# Changing a nanobody's interface with a bacterial DNA-binding protein

The target, a DNA-binding protein from Pseudomonadota: MNEKALFAERLKTAMLAAGYEPRPSVLEREFNLRYLGRPLTFQAVRRWLRGDSLPEQDKLQVLADWLGVEPQVLRFGEQAVQKIQENRGRWETALKGEEREVLQAYLSLPVEQRKVVREVILTFAKACSKPPGEETPG

The starting binder, a 112-residue nanobody: EVQLVESGGGLVQAGGSLRLSCVASGIDISTHKMAWYRQPPGNERDWVATIRDDLTAYADSVKGRFTVSRDNAKNTLYLQMNSLEPEDTATYYCWDNNNRIWGQGTLVTVSS

Backbone model:
Amino acid sequence: MNEKALFAERLKTAMLAAGYEPRPSVLEREFNLRYLGRPLTFQAVRRWLRGDSLPEQDKLQVLADWLGVEPQVLRFGEQAVQKIQENRGRWETALKGEEREVLQAYLSLPVEQRKVVREVILTFAKACSKPPGEETPG
Amino acid sequence: EVQLVESGGGLVQAGGSLRLSCVASGIDISTHKMAWYRQPPGNERDWVATIRDDLTAYADSVKGRFTVSRDNAKNTLYLQMNSLEPEDTATYYCWDNNNRIWGQGTLVTVSS
Repeated sequence: MNEKALFAERLKTAMLAAGYEPRPSVLEREFNLRYLGRPLTFQAVRRWLRGDSLPEQDKLQVLADWLGVEPQVLRFGEQAVQKIQENRGRWETALKGEEREVLQAYLSLPVEQRKVVREVILTFAKACSKPPGEETPG
Repeated sequence: EVQLVESGGGLVQAGGSLRLSCVASGIDISTHKMAWYRQPPGNERDWVATIRDDLTAYADSVKGRFTVSRDNAKNTLYLQMNSLEPEDTATYYCWDNNNRIWGQGTLVTVSS
């Protein structure tokens, strides 16, 4: 089942959960009542329900607000969003003990000392990204 | 019974201004999503502007030149049209999205 078809199923499920029949006429009426921009046609919202198109972000946000769901969950599904959040957590915990200790020590410094250390780190990072024997001011 | 009546249309020179009114009777529009549409000669009716509460939105072609507003005490919707261009020539319609009713329209002609 492709991305558009999965979105159509999630939209229908969200409409039912919110107490709305998942029909194009209901979707058109309720969406256009809330959306301030150029009103969508019956055919445009029917394409969402048939799995023939995906809403742009502004329209996705209106659907999400109306139906009481997270826009990224409606767009991609709960499992996909959960995997992204788990990967973020893994990145946050992936700092090695030595790197974490350095970061914690840095954050404990008074503002004046942090500025100095920051400049030193950035200067070395810049110098190490350039070929040997080449220096630039500033 | 339930009516939307537009007025304020007419002939105006390019660069001029007009203010359209839409008076509602038989319904209270103060909390409704109201809109202006226009139908150029020989073309389809096209969205111009929307107002709901204090929120507004405009078609790109009129943004910065047109202002939609509402006077709830008079149960009236307005469209202030400035810097008019010949391409703005159309019959302008008031739309109540909540009741899904149209007014009869008012003709605006912009001459060059």

The site runs from a target helix carrying R29, N32, L33 and R34 into a loop of Y35, L36, G37, R38 and P39. Numbering is sequential along each chain and follows no antibody scheme.

At the start, the binder's K33, in CDR1, hydrogen-bonds to the backbone of target N32 and Y35. In CDR2, T50, R52, L55 and A57 gather around target L36. From the framework, D46 forms a salt bridge with target R38, and W47 lies against target G37, R38 and P39.

All structures and binding effects here are computed, not measured. Each candidate makes changes to the parent sequence, meaning the best binder so far.

## 1. R52L

Gain, loss or no change from R52L?

Result: A large predicted loss. In the parent sequence, R52 hydrogen-bonds to the backbone of target L33 and R34 and rests against R34 and L36. Leucine's side chain cannot make such bonds, which may be why this candidate has no reliable placement on the target. The parent sequence stays.

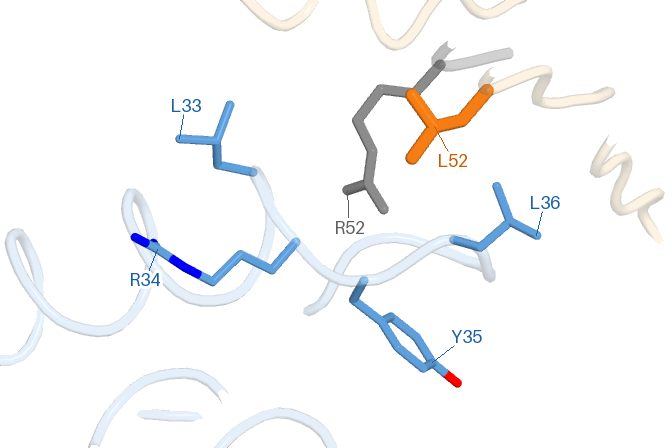
R52L beside target L33, R34, Y35 and L36, with the old side chain gray, the new one orange and the target's residues blue. In every panel, a dashed line is a polar contact in that particular model; the text counts only contacts that most of the models share.

## 2. T50I

What is the predicted effect of T50I on binding?

Result: Negative. The binder's T50 touches target L36 and hydrogen-bonds to its backbone. Isoleucine keeps threonine's branched shape but replaces the hydroxyl with a larger, nonpolar group. The candidate's position on the target is uncertain, so the need for a polar group here is an inference. T50 is retained.

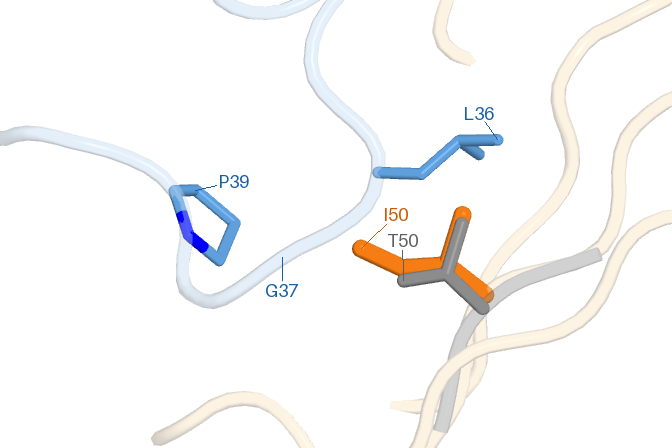
T50I with target L36, G37 and P39.

## 3. R52L+N97E

Does R52L+N97E damage binding to the target?

Result: It doesn't; predicted binding improves. L52 gives up arginine's backbone hydrogen bonds but keeps contact with target L36. In CDR3, N97 only grazes target N32 and L33, whereas E97 settles against both.

Since R52L alone fares far worse, N97E makes the difference when leucine occupies position 52. Glutamate's extra length may help it reach the helix, and its charge may suit an arginine-rich site, although no salt bridge from it appears. Both changes enter the parent sequence.

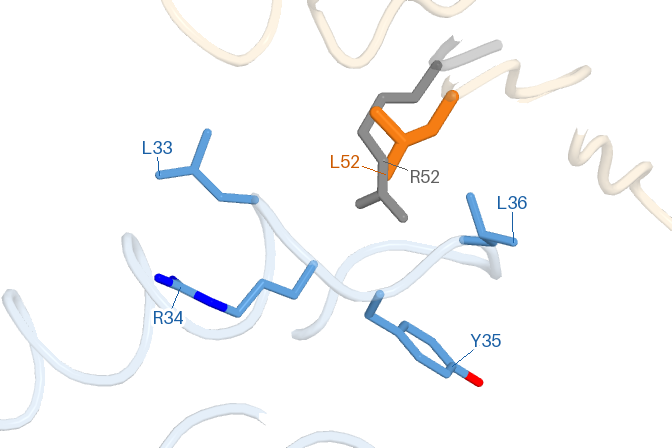
R52L with target L33, R34, Y35 and L36.

## 4. L55I+A59Y

How would L55I+A59Y alter the interaction with the target?

Result: It is predicted to weaken it greatly. The binder's L55 leans on target L36, and A59 just brushes target R38. With both changed, no dependable bound arrangement emerges. Isoleucine's earlier branching could spoil the fit, or tyrosine could crowd the loop, but the two effects cannot be separated. Neither change is kept.

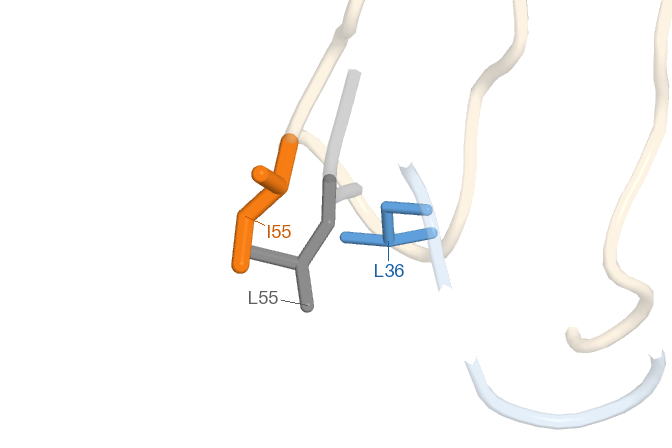
L55I next to target L36.

## 5. K33Q

Should K33Q go into an affinity-maturation round?

Result: No; it seems to undermine predicted binding. Like lysine, the binder's Q33 hydrogen-bonds to the backbone of target N32 and Y35 and touches L33, and it even adds contact with L36. The contacts therefore don't explain the loss. One possibility is that backbone carbonyls near the helix's end prefer a positively charged donor. K33 stays.

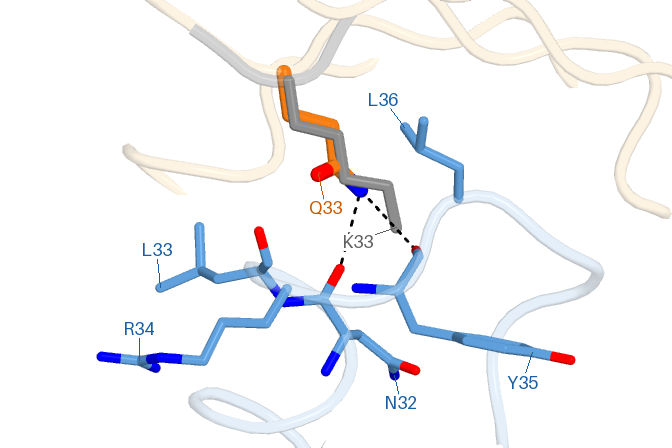
K33Q among target N32, L33, R34, Y35 and L36.

## 6. K33F

Is there reason to worry that K33F might wreck binding?

Result: Yes, binding is predicted to worsen sharply. Phenylalanine's ring cannot replace lysine's hydrogen bonds to the backbone of target N32 and Y35, and the candidate cannot be placed with confidence. A bulky nonpolar group probably suits these polar atoms poorly. The parent sequence stands.

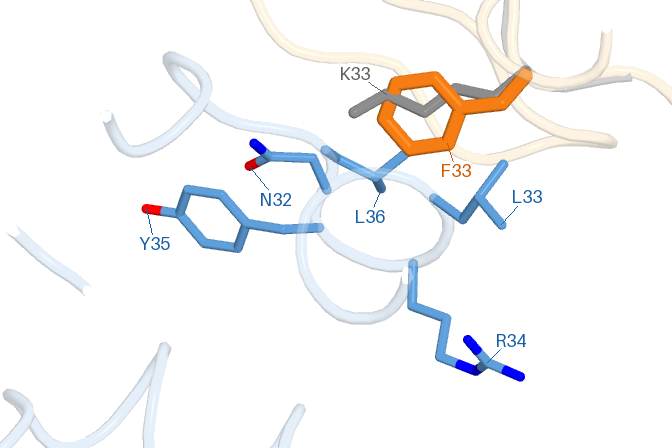
K33F laid onto the parent's pose, with target N32, L33, R34, Y35 and L36.

## 7. L52K+R100Y

Does L52K+R100Y bring a gain, a loss or no change?

Result: Essentially no change in predicted binding. Where L52 sits against target L36, K52 only skims L33 and L36. In CDR3, R100 holds a positive charge near target R29, while Y100 removes that like-charge pairing and lies against R29. A cost at one position may offset a benefit at the other, or both may matter little. Neither is carried forward.

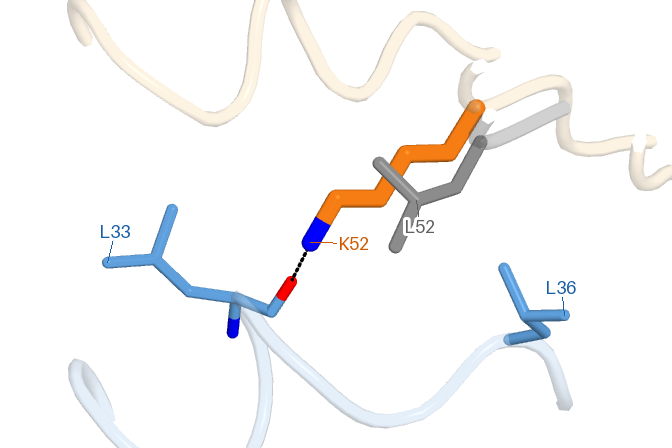
L52K near target L33 and L36.

## 8. L52M+N98I

What verdict describes the expected effect of L52M+N98I on binding?

Result: Neutral. Flexible M52 keeps leucine's contact with target L36 and also reaches R34. In CDR3, I98 loses asparagine's contact with target L33 but preserves the hydrogen bond from its own backbone to target R29, which needs no particular side chain. The packing gained and lost may roughly balance. The parent sequence is unchanged.

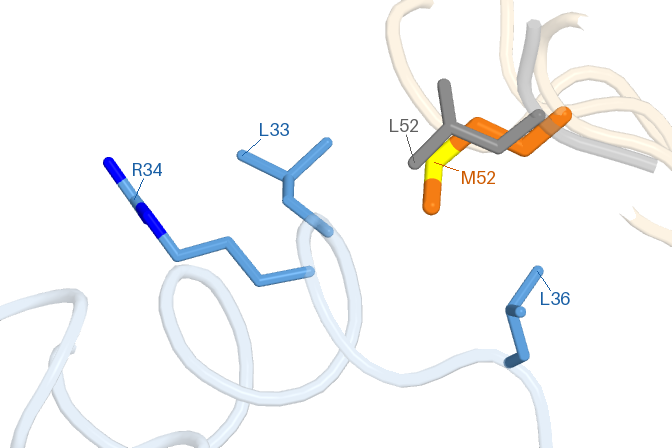
L52M alongside target L33, R34 and L36.

## 9. L55R

Is L55R harmful to binding?

Result: It isn't; modelled binding improves. Both L55 and R55 rest on target L36, so the contacts offer no clear reason. Arginine's long hydrocarbon stem may preserve the packing while its charged tip faces water. No salt bridge from it is seen. R55 joins the parent sequence.

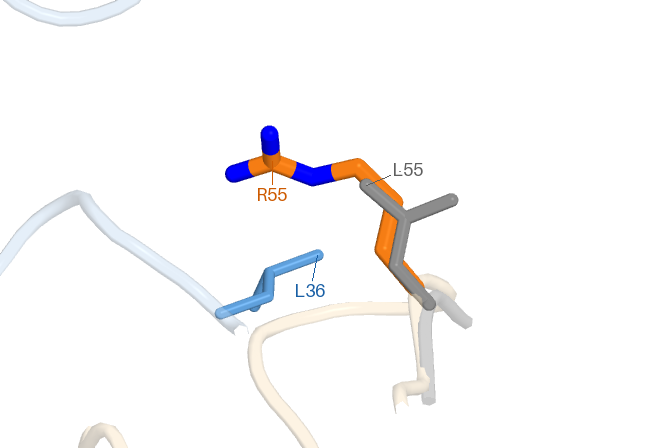
L55R beside target L36.

## 10. R55F

What would R55F do to the interaction?

Result: It is expected to weaken it severely. F55 still touches target L36, as R55 does, but the binder's T50 loses its hydrogen bond to the L36 backbone. A rigid ring may shift CDR2 against the target loop in a way that leucine and arginine do not. The parent sequence keeps R55.

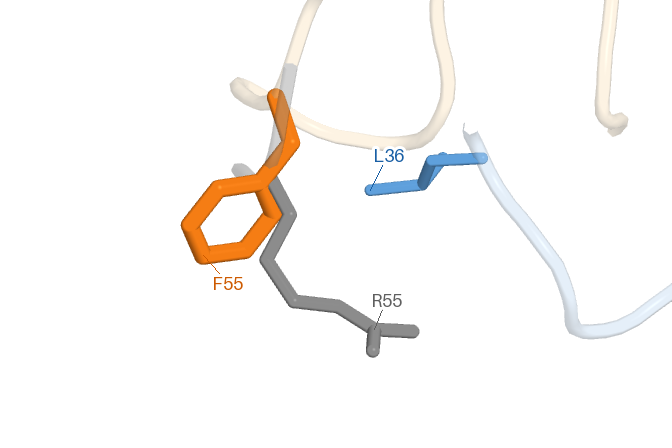
R55F beside target L36.

## 11. K33R+L52Y

Does K33R+L52Y belong in an affinity-maturation round?

Result: No; computed binding declines. The binder's R33 touches target L33 and R34 and hydrogen-bonds to the L33 backbone, replacing lysine's bonds to N32 and Y35. Y52 scarcely reaches target L36, which leucine contacts, and T50 loses its bond to that residue's backbone. The larger side chains may displace the loop, though neither can be blamed alone. Both are dropped.

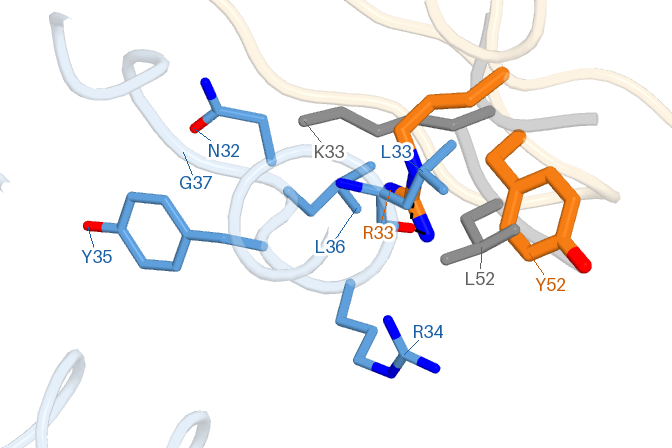
K33R+L52Y with target N32, L33, R34, Y35, L36 and G37.

## 12. E97W

Should a designer fear that E97W will spoil binding?

Result: Yes, binding is predicted to worsen. E97 lies against target N32 and L33, whereas W97 meets N32 and P39. Meanwhile the binder's T50 loses both its hydrogen bond and its packing with target L36. The large indole seems to gain its new contact at the expense of the fit in CDR2. E97 remains.

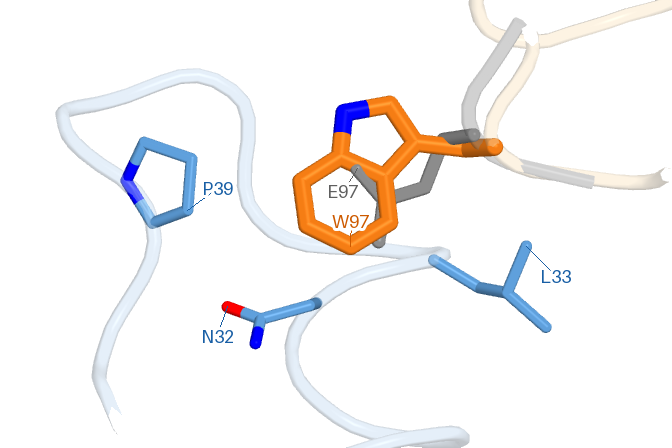
E97W with target N32, L33 and P39.

## 13. K33F+T50L

Gain, loss or no change from K33F+T50L?

Result: A large predicted loss, with no trustworthy bound structure. The changes remove the groups that hydrogen-bond to the target backbone, K33's amine at N32 and Y35 and T50's hydroxyl at L36. K33F alone is already very damaging in an earlier parent sequence, so T50L's share is unknown. Neither is adopted.

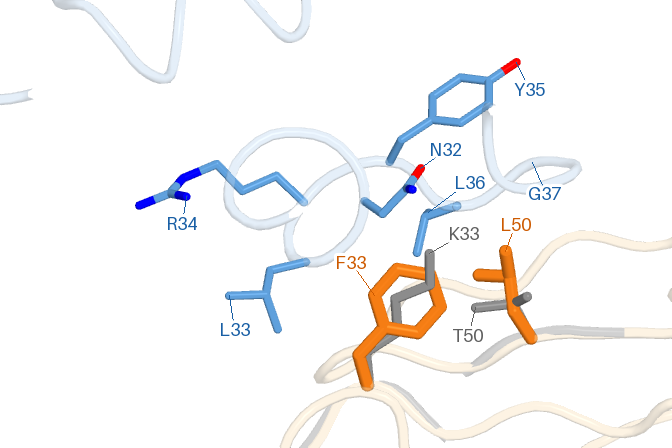
K33F+T50L laid onto the parent's pose, with target N32, L33, R34, Y35, L36 and G37.

## 14. L52P

How is L52P expected to affect binding?

Result: Negatively, and by a wide margin. L52 contacts target L36, but the proline candidate has no convincing docked position. Proline restricts the backbone and lacks an amide hydrogen, so it may distort the CDR2 loop that holds several residues around target L36. L52 stays.

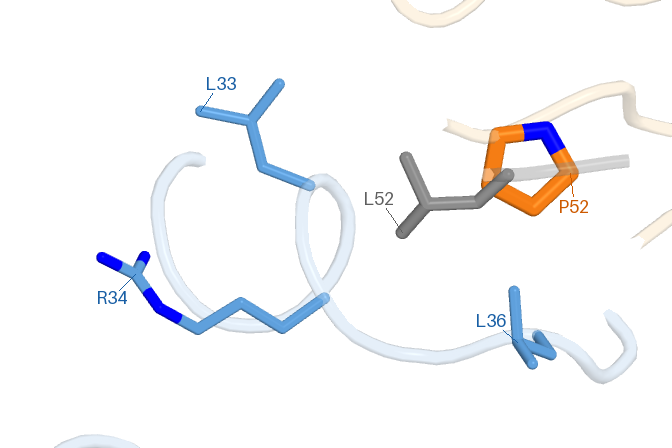
L52P near target L33, R34 and L36.

## 15. A57V

Does A57V impair binding to the target?

Result: It does; predicted binding suffers. Alanine and valine both touch target L36, so the contacts leave the loss unexplained. Space beside the target loop may be tight enough to favor a lone methyl group over a branched side chain. The parent sequence retains A57.

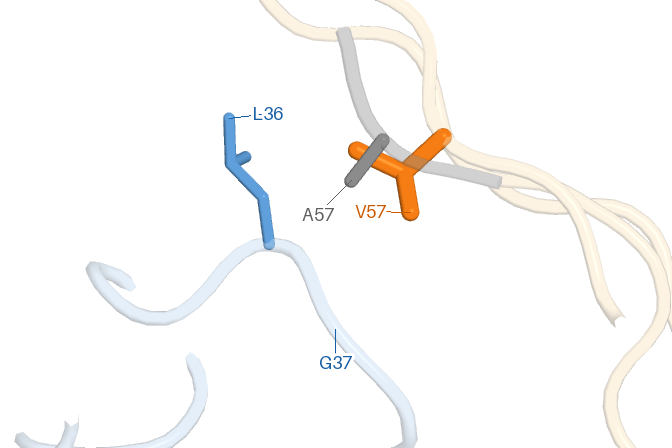
A57V next to target L36 and G37.

## 16. T50N

How would T50N change the interaction with the target?

Result: It is predicted to strengthen it. N50 still rests against target L36 but hydrogen-bonds to the backbone of G37 instead of L36. The binder's L52 also gains contact with target R34. Asparagine's longer polar side chain may meet the loop at a better angle. Together with T50I, this suggests that a bond to the loop backbone matters more than which residue receives it. T50N is kept.

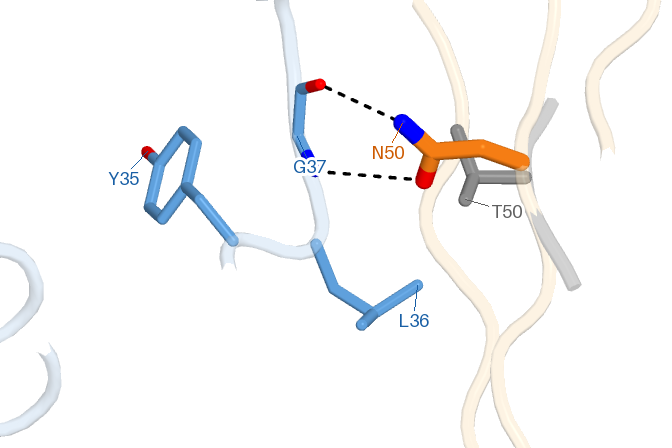
T50N with target Y35, L36 and G37.

## What this target wants from a binder

The best design overall: EVQLVESGGGLVQAGGSLRLSCVASGIDISTHKMAWYRQPPGNERDWVANILDDRTAYADSVKGRFTVSRDNAKNTLYLQMNSLEPEDTATYYCWDENNRIWGQGTLVTVSS

It carries T50N+R52L+L55R+N97E, has a confidently modelled interface and is predicted to bind far better than the starting nanobody.

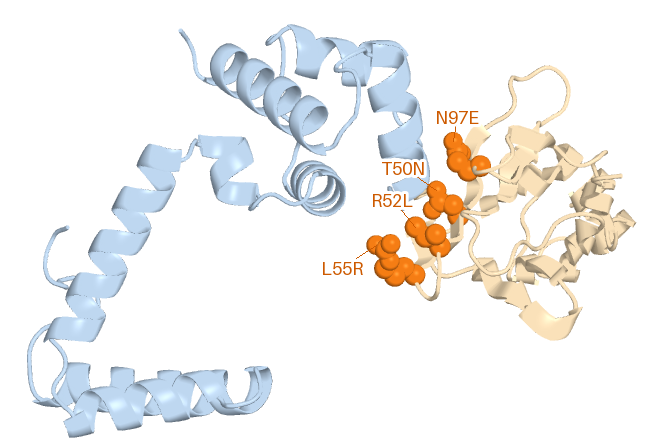
The whole final complex, with the target pale blue, the binder pale orange and side chains that differ from the start as orange spheres.

The predictions favor a binder that hydrogen-bonds to the target's backbone where helix becomes loop. Lysine at binder position 33 serves target N32 and Y35, and asparagine at 50 serves G37. Around target L36 they favor leucine at 52, flexible arginine at 55 and small alanine at 57. Leucine at 52 succeeds here only alongside glutamate at 97, which meets the target helix together with binder N98. Framework D46 and W47 supply an acid for target R38 and an aromatic surface for G37 to P39, although neither is tested by a change.

The predictions disfavor replacing the polar groups at binder positions 33 and 50 with nonpolar ones, and even neutral glutamine falls short at 33. They also argue against proline at 52, extra bulk at 57, and aromatic rings at 55 or 97, which touch the target but cost position 50 its hydrogen bond to the loop.